Designing a minibinder against a Leptospira AbiEi antitoxin

An arginine stands out on one strand of this target, where it formed hydrogen bonds with the backbone of a loop in the starting binder. The target is a Leptospira transcriptional regulator, the AbiEi antitoxin of a type IV toxin-antitoxin system, or possibly one domain of it.

Target sequence: MYKTHQLVMEELSFYSAPKAKLSKMIKSNEIIHLKRGVFLDKNDTSYSLFSIASVLYGPSYISFESALAHYGMIPERVKGITSAIYNKKKNKKYHTPIGDFYYFYLPKSAYPFGIVRKAEDGQGYLIATPEKAILDVIYKNSKLKGVNELREFLVEDKRIEDGMLSRLNKIEVTKLCPIYNQRQCLLLPKMLRKFYA

Starting minibinder, 76 residues: MSEAQRLARAAEREIEKNPGISIGEIAEFILKQVNGSPEEIEKAVEEALKDEEKGKIPSQLANAFIVFYEQFKAQQ

Predicted structure:
Amino acid sequence: MYKTHQLVMEELSFYSAPKAKLSKMIKSNEIIHLKRGVFLDKNDTSYSLFSIASVLYGPSYISFESALAHYGMIPERVKGITSAIYNKKKNKKYHTPIGDFYYFYLPKSAYPFGIVRKAEDGQGYLIATPEKAILDVIYKNSKLKGVNELREFLVEDKRIEDGMLSRLNKIEVTKLCPIYNQRQCLLLPKMLRKFYA
Amino acid sequence: MSEAQRLARAAEREIEKNPGISIGEIAEFILKQVNGSPEEIEKAVEEALKDEEKGKIPSQLANAFIVFYEQFKAQQ
């Protein structure tokens, strides 16, 4: 679990100079300083990367390849944690001692739907549903022109298994696809009807 | 302490009671606690975003304010 500055100072309170001790621990890599007020013990492996992602930069939720991998929809190829961000106009990337974190913007209208809360050992995080995660991926590829190209992109480029596409909730896809106001997102329900009915 | 912080602490207690609580249920809880005028809602959301940026409320709870606000606006 990550620790707050207050918790760290409480744990170091029996040292004569807790702030100096903390500085030494950071320099010696006994504790990792991710950002202002966010710390990890070097040997702590109980933390949730998904939970940390929204603490590091937000408001955000887990989506894209990280969400697809979480649902077993693509081969596990986690090179970093991928998140969607609220009301931003620039993507962000952070390199940290615990891994890389990528943040991609969406239209404000698309952010608040198709998100669920999960908890791992009391560490809460927000993650896209399978349907929302696919639409978030499609949103980023504005060059898609038709349903054949979309299927090829999802299956060949993103390596999503046909069985997983066939199991998407088509009612949910139909509700979600227009919230992006992008033509490529409207292709998904049409593609599912053509190839995965 | 801001209204957003007060609401966030109340929401944290609901999460402790029900660790599996959904983002929609958290949003509904917050709605019951906020004055229902559009101006009051927008102000609470703005406070939540500022407080989250400063580390004063958890990002998960700021997300609940955003989910509520954007869904509320979509119904206008």

That arginine is R117, and its partners were binder residues P19 and I21. Most other contacts came from the binder's fourth helix, which lay across target residues including P59, Y86, Y111 and P112. All structures and binding outcomes here were predicted by computer, not measured.

The first trial made the substitution V67L in the fourth helix, where the valine rested on target P112. The predicted verdict was impaired binding, and valine stayed. Leucine touched target Y111 as well as P112, so the extra reach brought no benefit, perhaps because the space suits a smaller side chain.

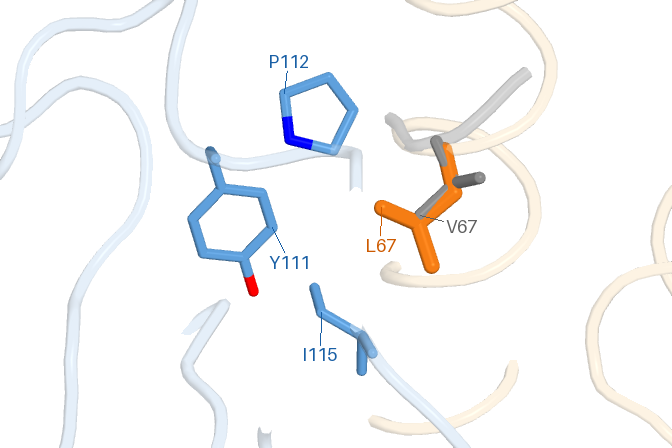
V67L beside target Y111, P112 and I115, with the old side chain gray, the new one orange and target residues blue. The close-ups each come from a single predicted structure, whose polar contacts are dashed; the text follows the consensus of the predictions, so the two can differ.

One turn along the helix, E70V replaced a glutamate that hydrogen-bonded to target Y86 and lay against both Y86 and P112. The modelled grip loosened, and the substitution was dropped. The variant could not be placed reliably on the target. Valine is short and branches close to the backbone, which may cost both reach and helix stability.

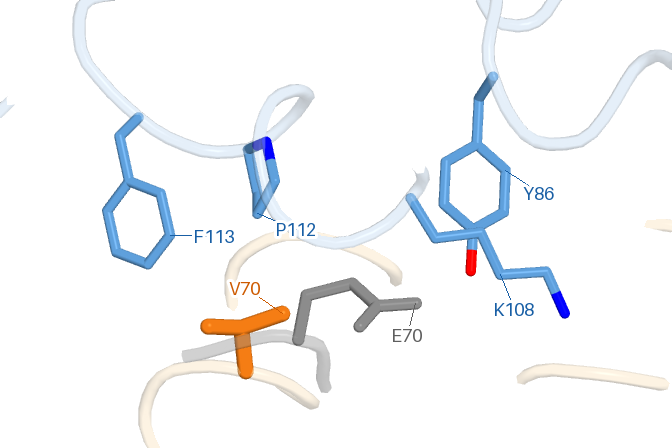
E70V with target Y86, K108, P112 and F113.

The third trial was Y69D+E70D+Q71E. Binder Y69 had no steady partner, E70 held target Y86 and P112, and Q71 hydrogen-bonded to the backbone of target P112 while touching F113. Afterwards the predicted affinity was far lower, and none of the three was kept. No dependable binding arrangement emerged. Glutamate cannot donate a hydrogen bond to a backbone carbonyl as glutamine can, but any of the substitutions could have contributed.

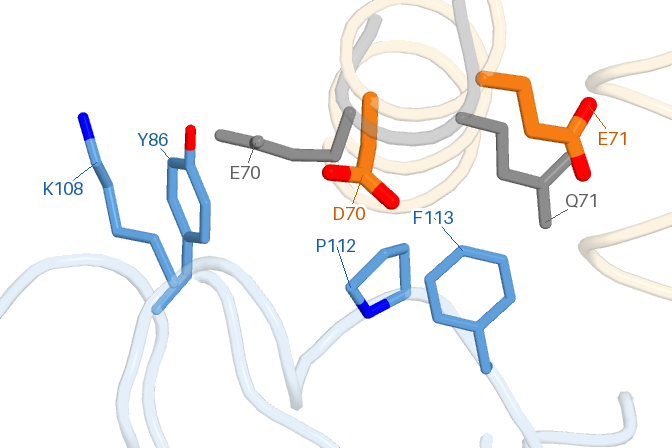
E70D and Q71E, laid onto the earlier design's pose, near target Y86, K108, P112 and F113.

Q71M then changed only the glutamine that met target P112 and F113. The modelled interface was much less stable, leaving the starting design in place. Where this variant would sit was uncertain. Methionine is about as long as glutamine but has no amide, which suggests that the bond to the target backbone mattered.

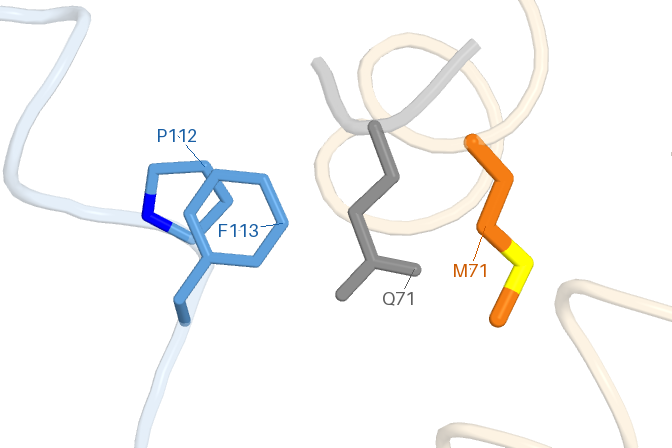
Q71M next to target P112 and F113.

Near the start of the same helix, Q60E put a negative charge on a residue that leaned on target G124. This binder was a stronger predicted hit and became the best design so far. E60 kept the G124 contact, lay against target R117 and formed a salt bridge with it, while binder A74 picked up target F113. Pairing with the arginine's positive charge is the likely source of the gain.

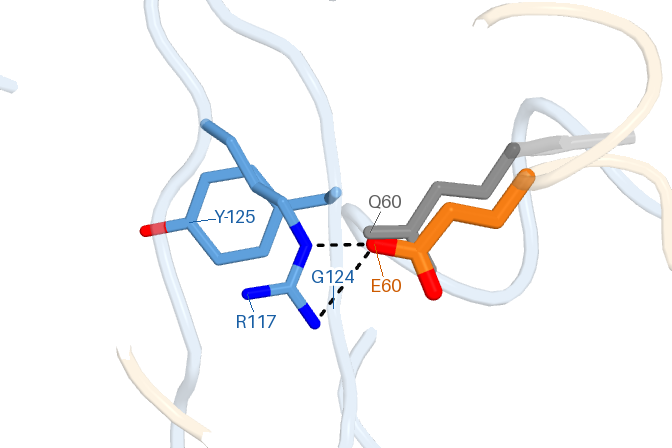
Q60E among target R117, G124 and Y125.

The sixth trial introduced I23L in the second helix, where isoleucine touched target L126. The computed verdict was an improvement, and I23L was carried forward with Q60E. Leucine reached target I115 as well as L126, and binder V67 gained contact with target Y111, P112 and I115. Moving the branch outward by one carbon apparently fitted this nonpolar strand surface better, without adding any bulk.

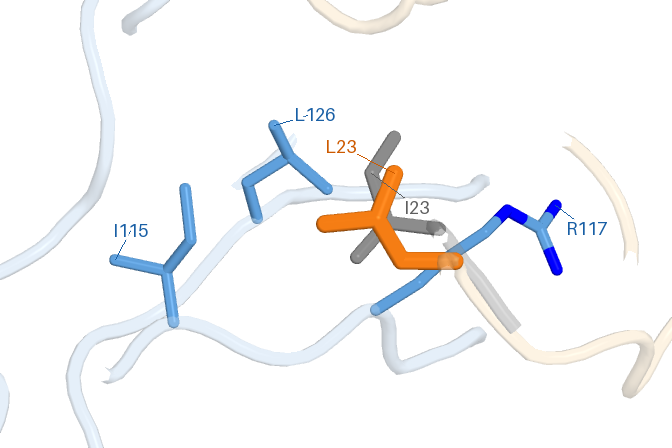
I23L facing target I115, R117 and L126.

E70L returned to the glutamate, which now touched target Y86, K108 and P112 and still hydrogen-bonded to Y86. The predicted grip stayed about as it was, so E70 remained. Leucine lay against Y86 and P112 without the hydrogen bond. Binder I66 lost target Y111, and binder K73 was no longer near the like charge of target K108. Set beside valine, this suggests that reaching Y86 matters more than bonding to it.

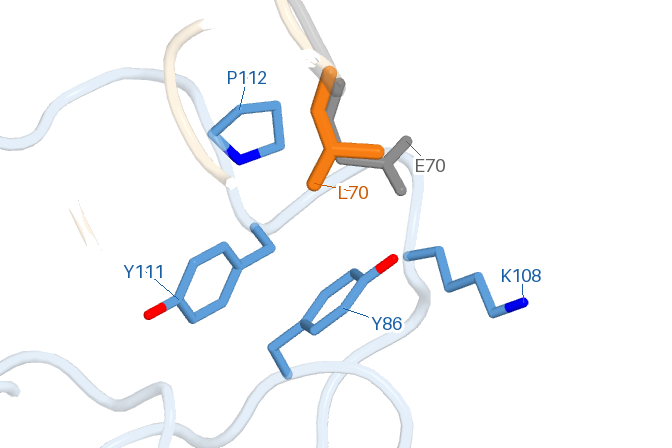
E70L with target Y86, K108, Y111 and P112.

Next, Q71L replaced the glutamine that touched target P112 and F113 and bonded to the P112 backbone. The expected affinity was far lower, and glutamine was retained. Leucine found no lasting contact, and contacts shifted along the helix, with binder E60 leaving target G124 and binder V67 leaving target Y111. As with methionine, a nonpolar side chain seemed unable to stand in for the amide.

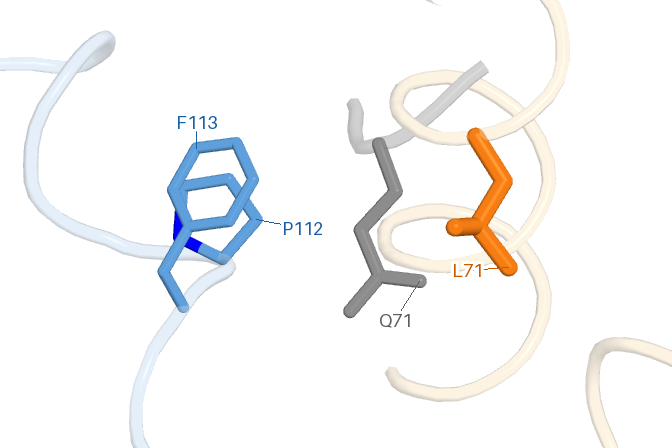
Q71L beside target P112 and F113.

The ninth trial combined I21M+E52L+S59N. Binder I21 bonded to target R117 through its backbone, E52 in the third helix had no regular partner, and S59 in the fourth touched target V55. The interface was plausibly more stable in the prediction, and all three joined the best design so far.

M21 kept the backbone bond, L52 covered target G58 and P59, and N59 touched target S54 and hydrogen-bonded to the backbone of target S60. Elsewhere, binder L23, L49 and N63 gained packing against target R117, Y86 and Y111 respectively, while binder E60 and V67 lost some. Both the nonpolar cover and the new hydrogen bond could have helped, but neither was tested alone.

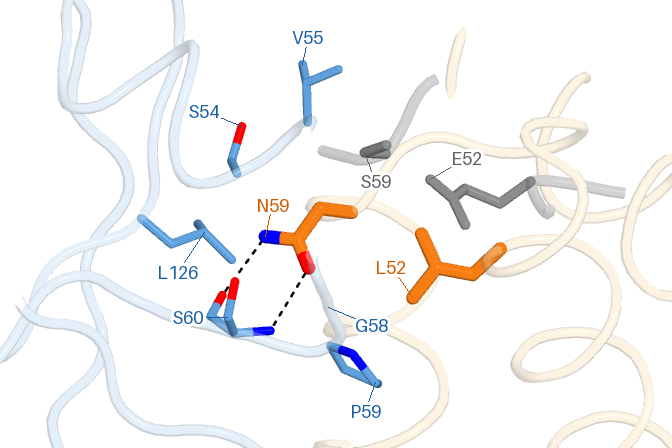
S59N and E52L with target S54, V55, G58, P59, S60 and L126.

S2T altered a residue near the binder's amino terminus that had no steady contact with the target. The result was a predicted hit comparable to the best design so far, and it was not adopted. Threonine did not engage the target either, consistent with a position outside the interface.

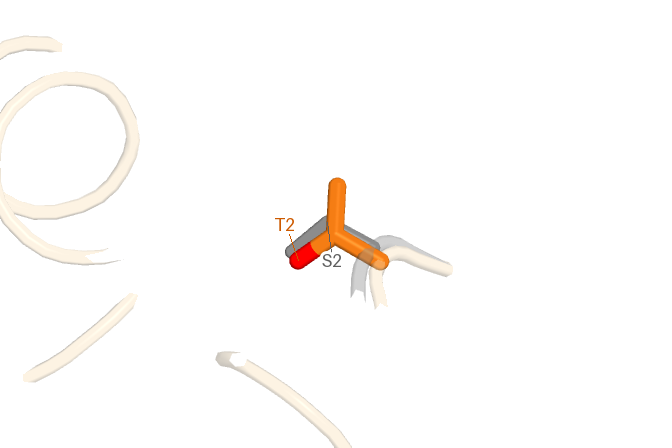
S2T, with no target residue close enough to be drawn.

E70R reversed the charge of the binder residue that bonded to target Y86 and rested on Y86 and P112. The predicted verdict was severe impairment, so glutamate stayed. Arginine lay on target P112 and F113, away from Y86. Binder L49 lost target P59 and Y86, and target G58 traded binder L52 for N59. The long, positive side chain may have shifted the binder, possibly aided by repulsion from nearby target K108.

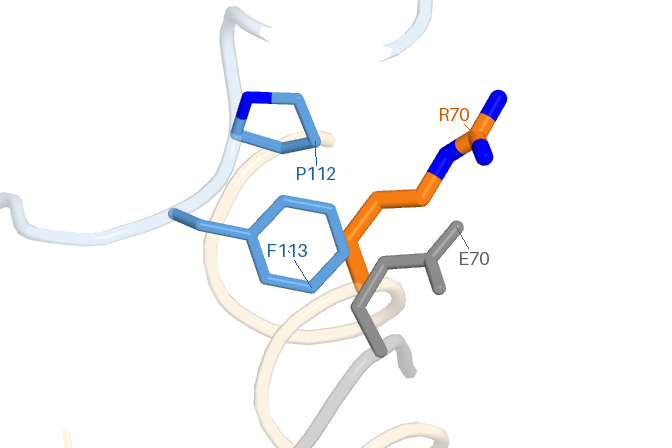
E70R near target P112 and F113, with the old binder laid onto the new pose.

The twelfth trial, D51E, lengthened an acidic side chain in the third helix that had no consistent target contact. The computed grip loosened greatly, and the substitution was discarded. Glutamate also found no partner, and binder L23 lost its contact with target R117. The contacts do not explain so large an effect.

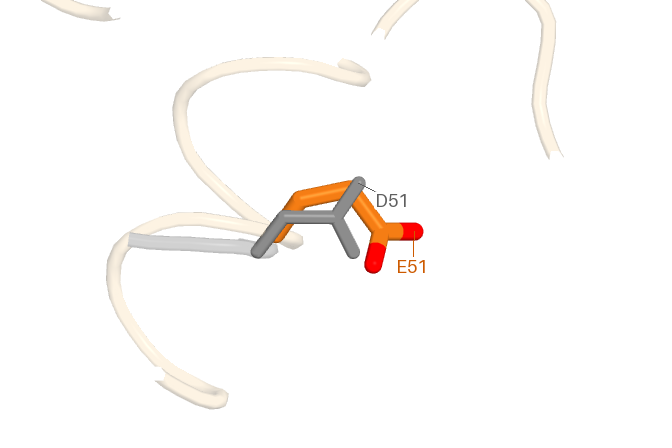
D51E, with no target residue near enough to show.

I66S changed a fourth-helix residue nestled among target P59, Y86 and Y111. Predicted affinity afterwards was far lower, and isoleucine was kept. The variant had no trustworthy placement on the target. A small, polar serine probably cannot fill the space between a proline and two aromatic rings.

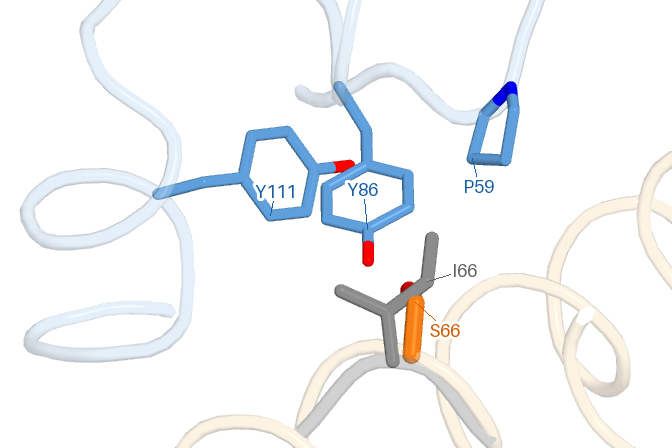
I66S amid target P59, Y86 and Y111.

L23A+L49I+L52Y changed three binder leucines. L23 touched target I115, R117 and L126, L49 touched target P59 and Y86, and L52 covered target G58 and P59. The modelled interface was plausibly less stable, so the leucines stayed.

A23 only grazed its former partners, and binder I26 lost target R117. I49 kept the same neighbors, as did Y52, which added hydrogen bonds to the backbone of target S54, Y57 and G58. Lost packing at binder position 23 may have outweighed those bonds, though the substitutions were not separated.

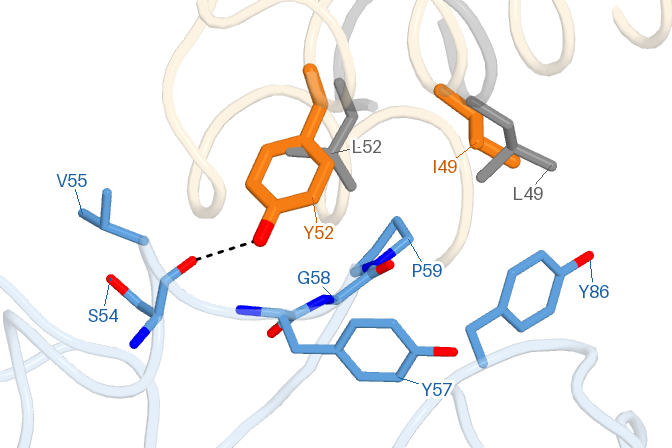
L52Y and L49I with target S54, V55, Y57, G58, P59 and Y86.

Then came E53A+I66M+E70Y. Binder E53 formed a salt bridge with target K88, I66 sat among target P59, Y86 and Y111, and E70 held target Y86 and P112. This was a far weaker predicted hit than the best design so far and was set aside. M66 kept the same partners, but the salt bridge vanished, Y70 lay on target P112 and F113 without Y86, and binder Q71 lost its backbone bond to P112. Any of these losses might have contributed.

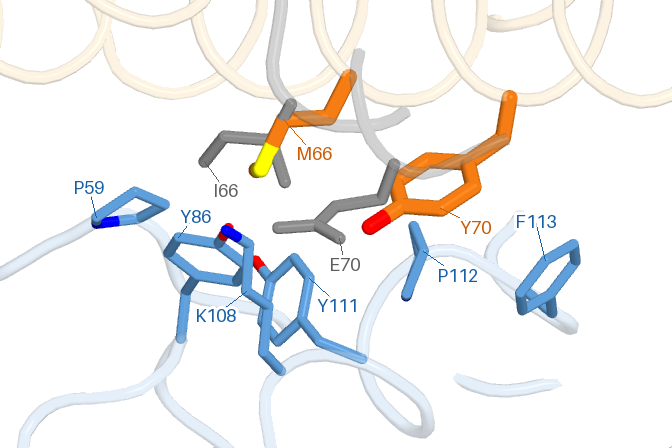
I66M and E70Y with target P59, Y86, K108, Y111, P112 and F113.

L52G+Y69F+E70A replaced the leucine over target G58 and P59, a tyrosine without a steady partner, and the glutamate on target Y86 and P112. The computed verdict was impairment, and none was carried forward. G52 scarcely reached the target, F69 stayed unengaged, and A70 kept only P112. Binder L49 lost target P59 and Y86, although binder E53 gained target Y86 and N87. Trimming side chains probably cost useful packing, and glycine may also have weakened the third helix.

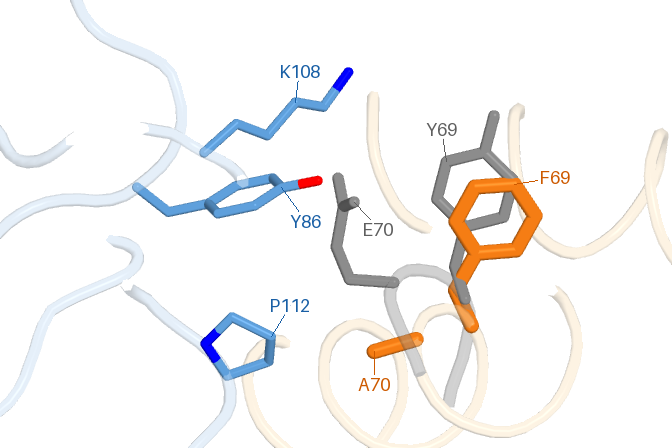
E70A and Y69F near target Y86, K108 and P112.

The best design overall came from the ninth trial and carried I21M+I23L+E52L+S59N+Q60E. It was predicted to bind far better than the starting design, and its interface was modelled with confidence.

Final sequence: MSEAQRLARAAEREIEKNPGMSLGEIAEFILKQVNGSPEEIEKAVEEALKDLEKGKIPNELANAFIVFYEQFKAQQ

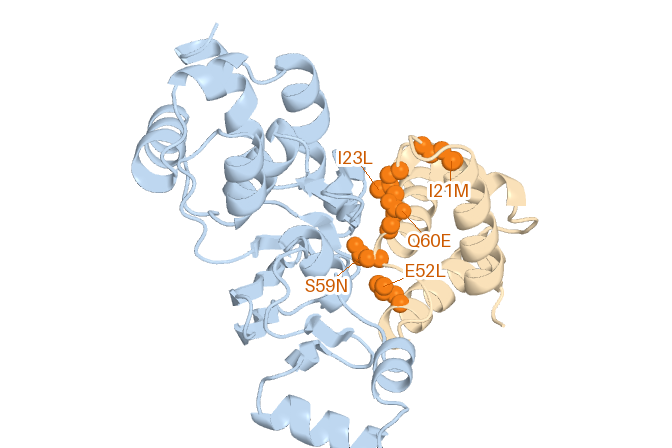
The whole final complex, with the target pale blue, the binder pale orange and the side chains that differ from the start as orange spheres.

The predictions favor a binder that covers this target's nonpolar patches with well-fitted aliphatic side chains. That means leucine at binder position 23 against target I115 and L126, leucines at 49 and 52 around target P59, isoleucine at 66 among target P59, Y86 and Y111, and a compact valine at 67 on target P112. Binder position 70 appears to need a side chain that lies on both Y86 and P112, as glutamate and leucine did.

Around that packing, the favored design uses the amides of N59 and N63 to bond to the backbone of target S60, and that of Q71 for the backbone of target P112. Binder E60 and E53 pair with target R117 and K88, while the binder backbone at 19 and 21 also holds R117. The predictions argue against nonpolar replacements for Q71, serine at 66, leucine at 67, valine or arginine at 70 and, less certainly, very small residues at 23 and 52. They also favor keeping aspartate over glutamate at binder position 51, even though neither made steady contact with the target.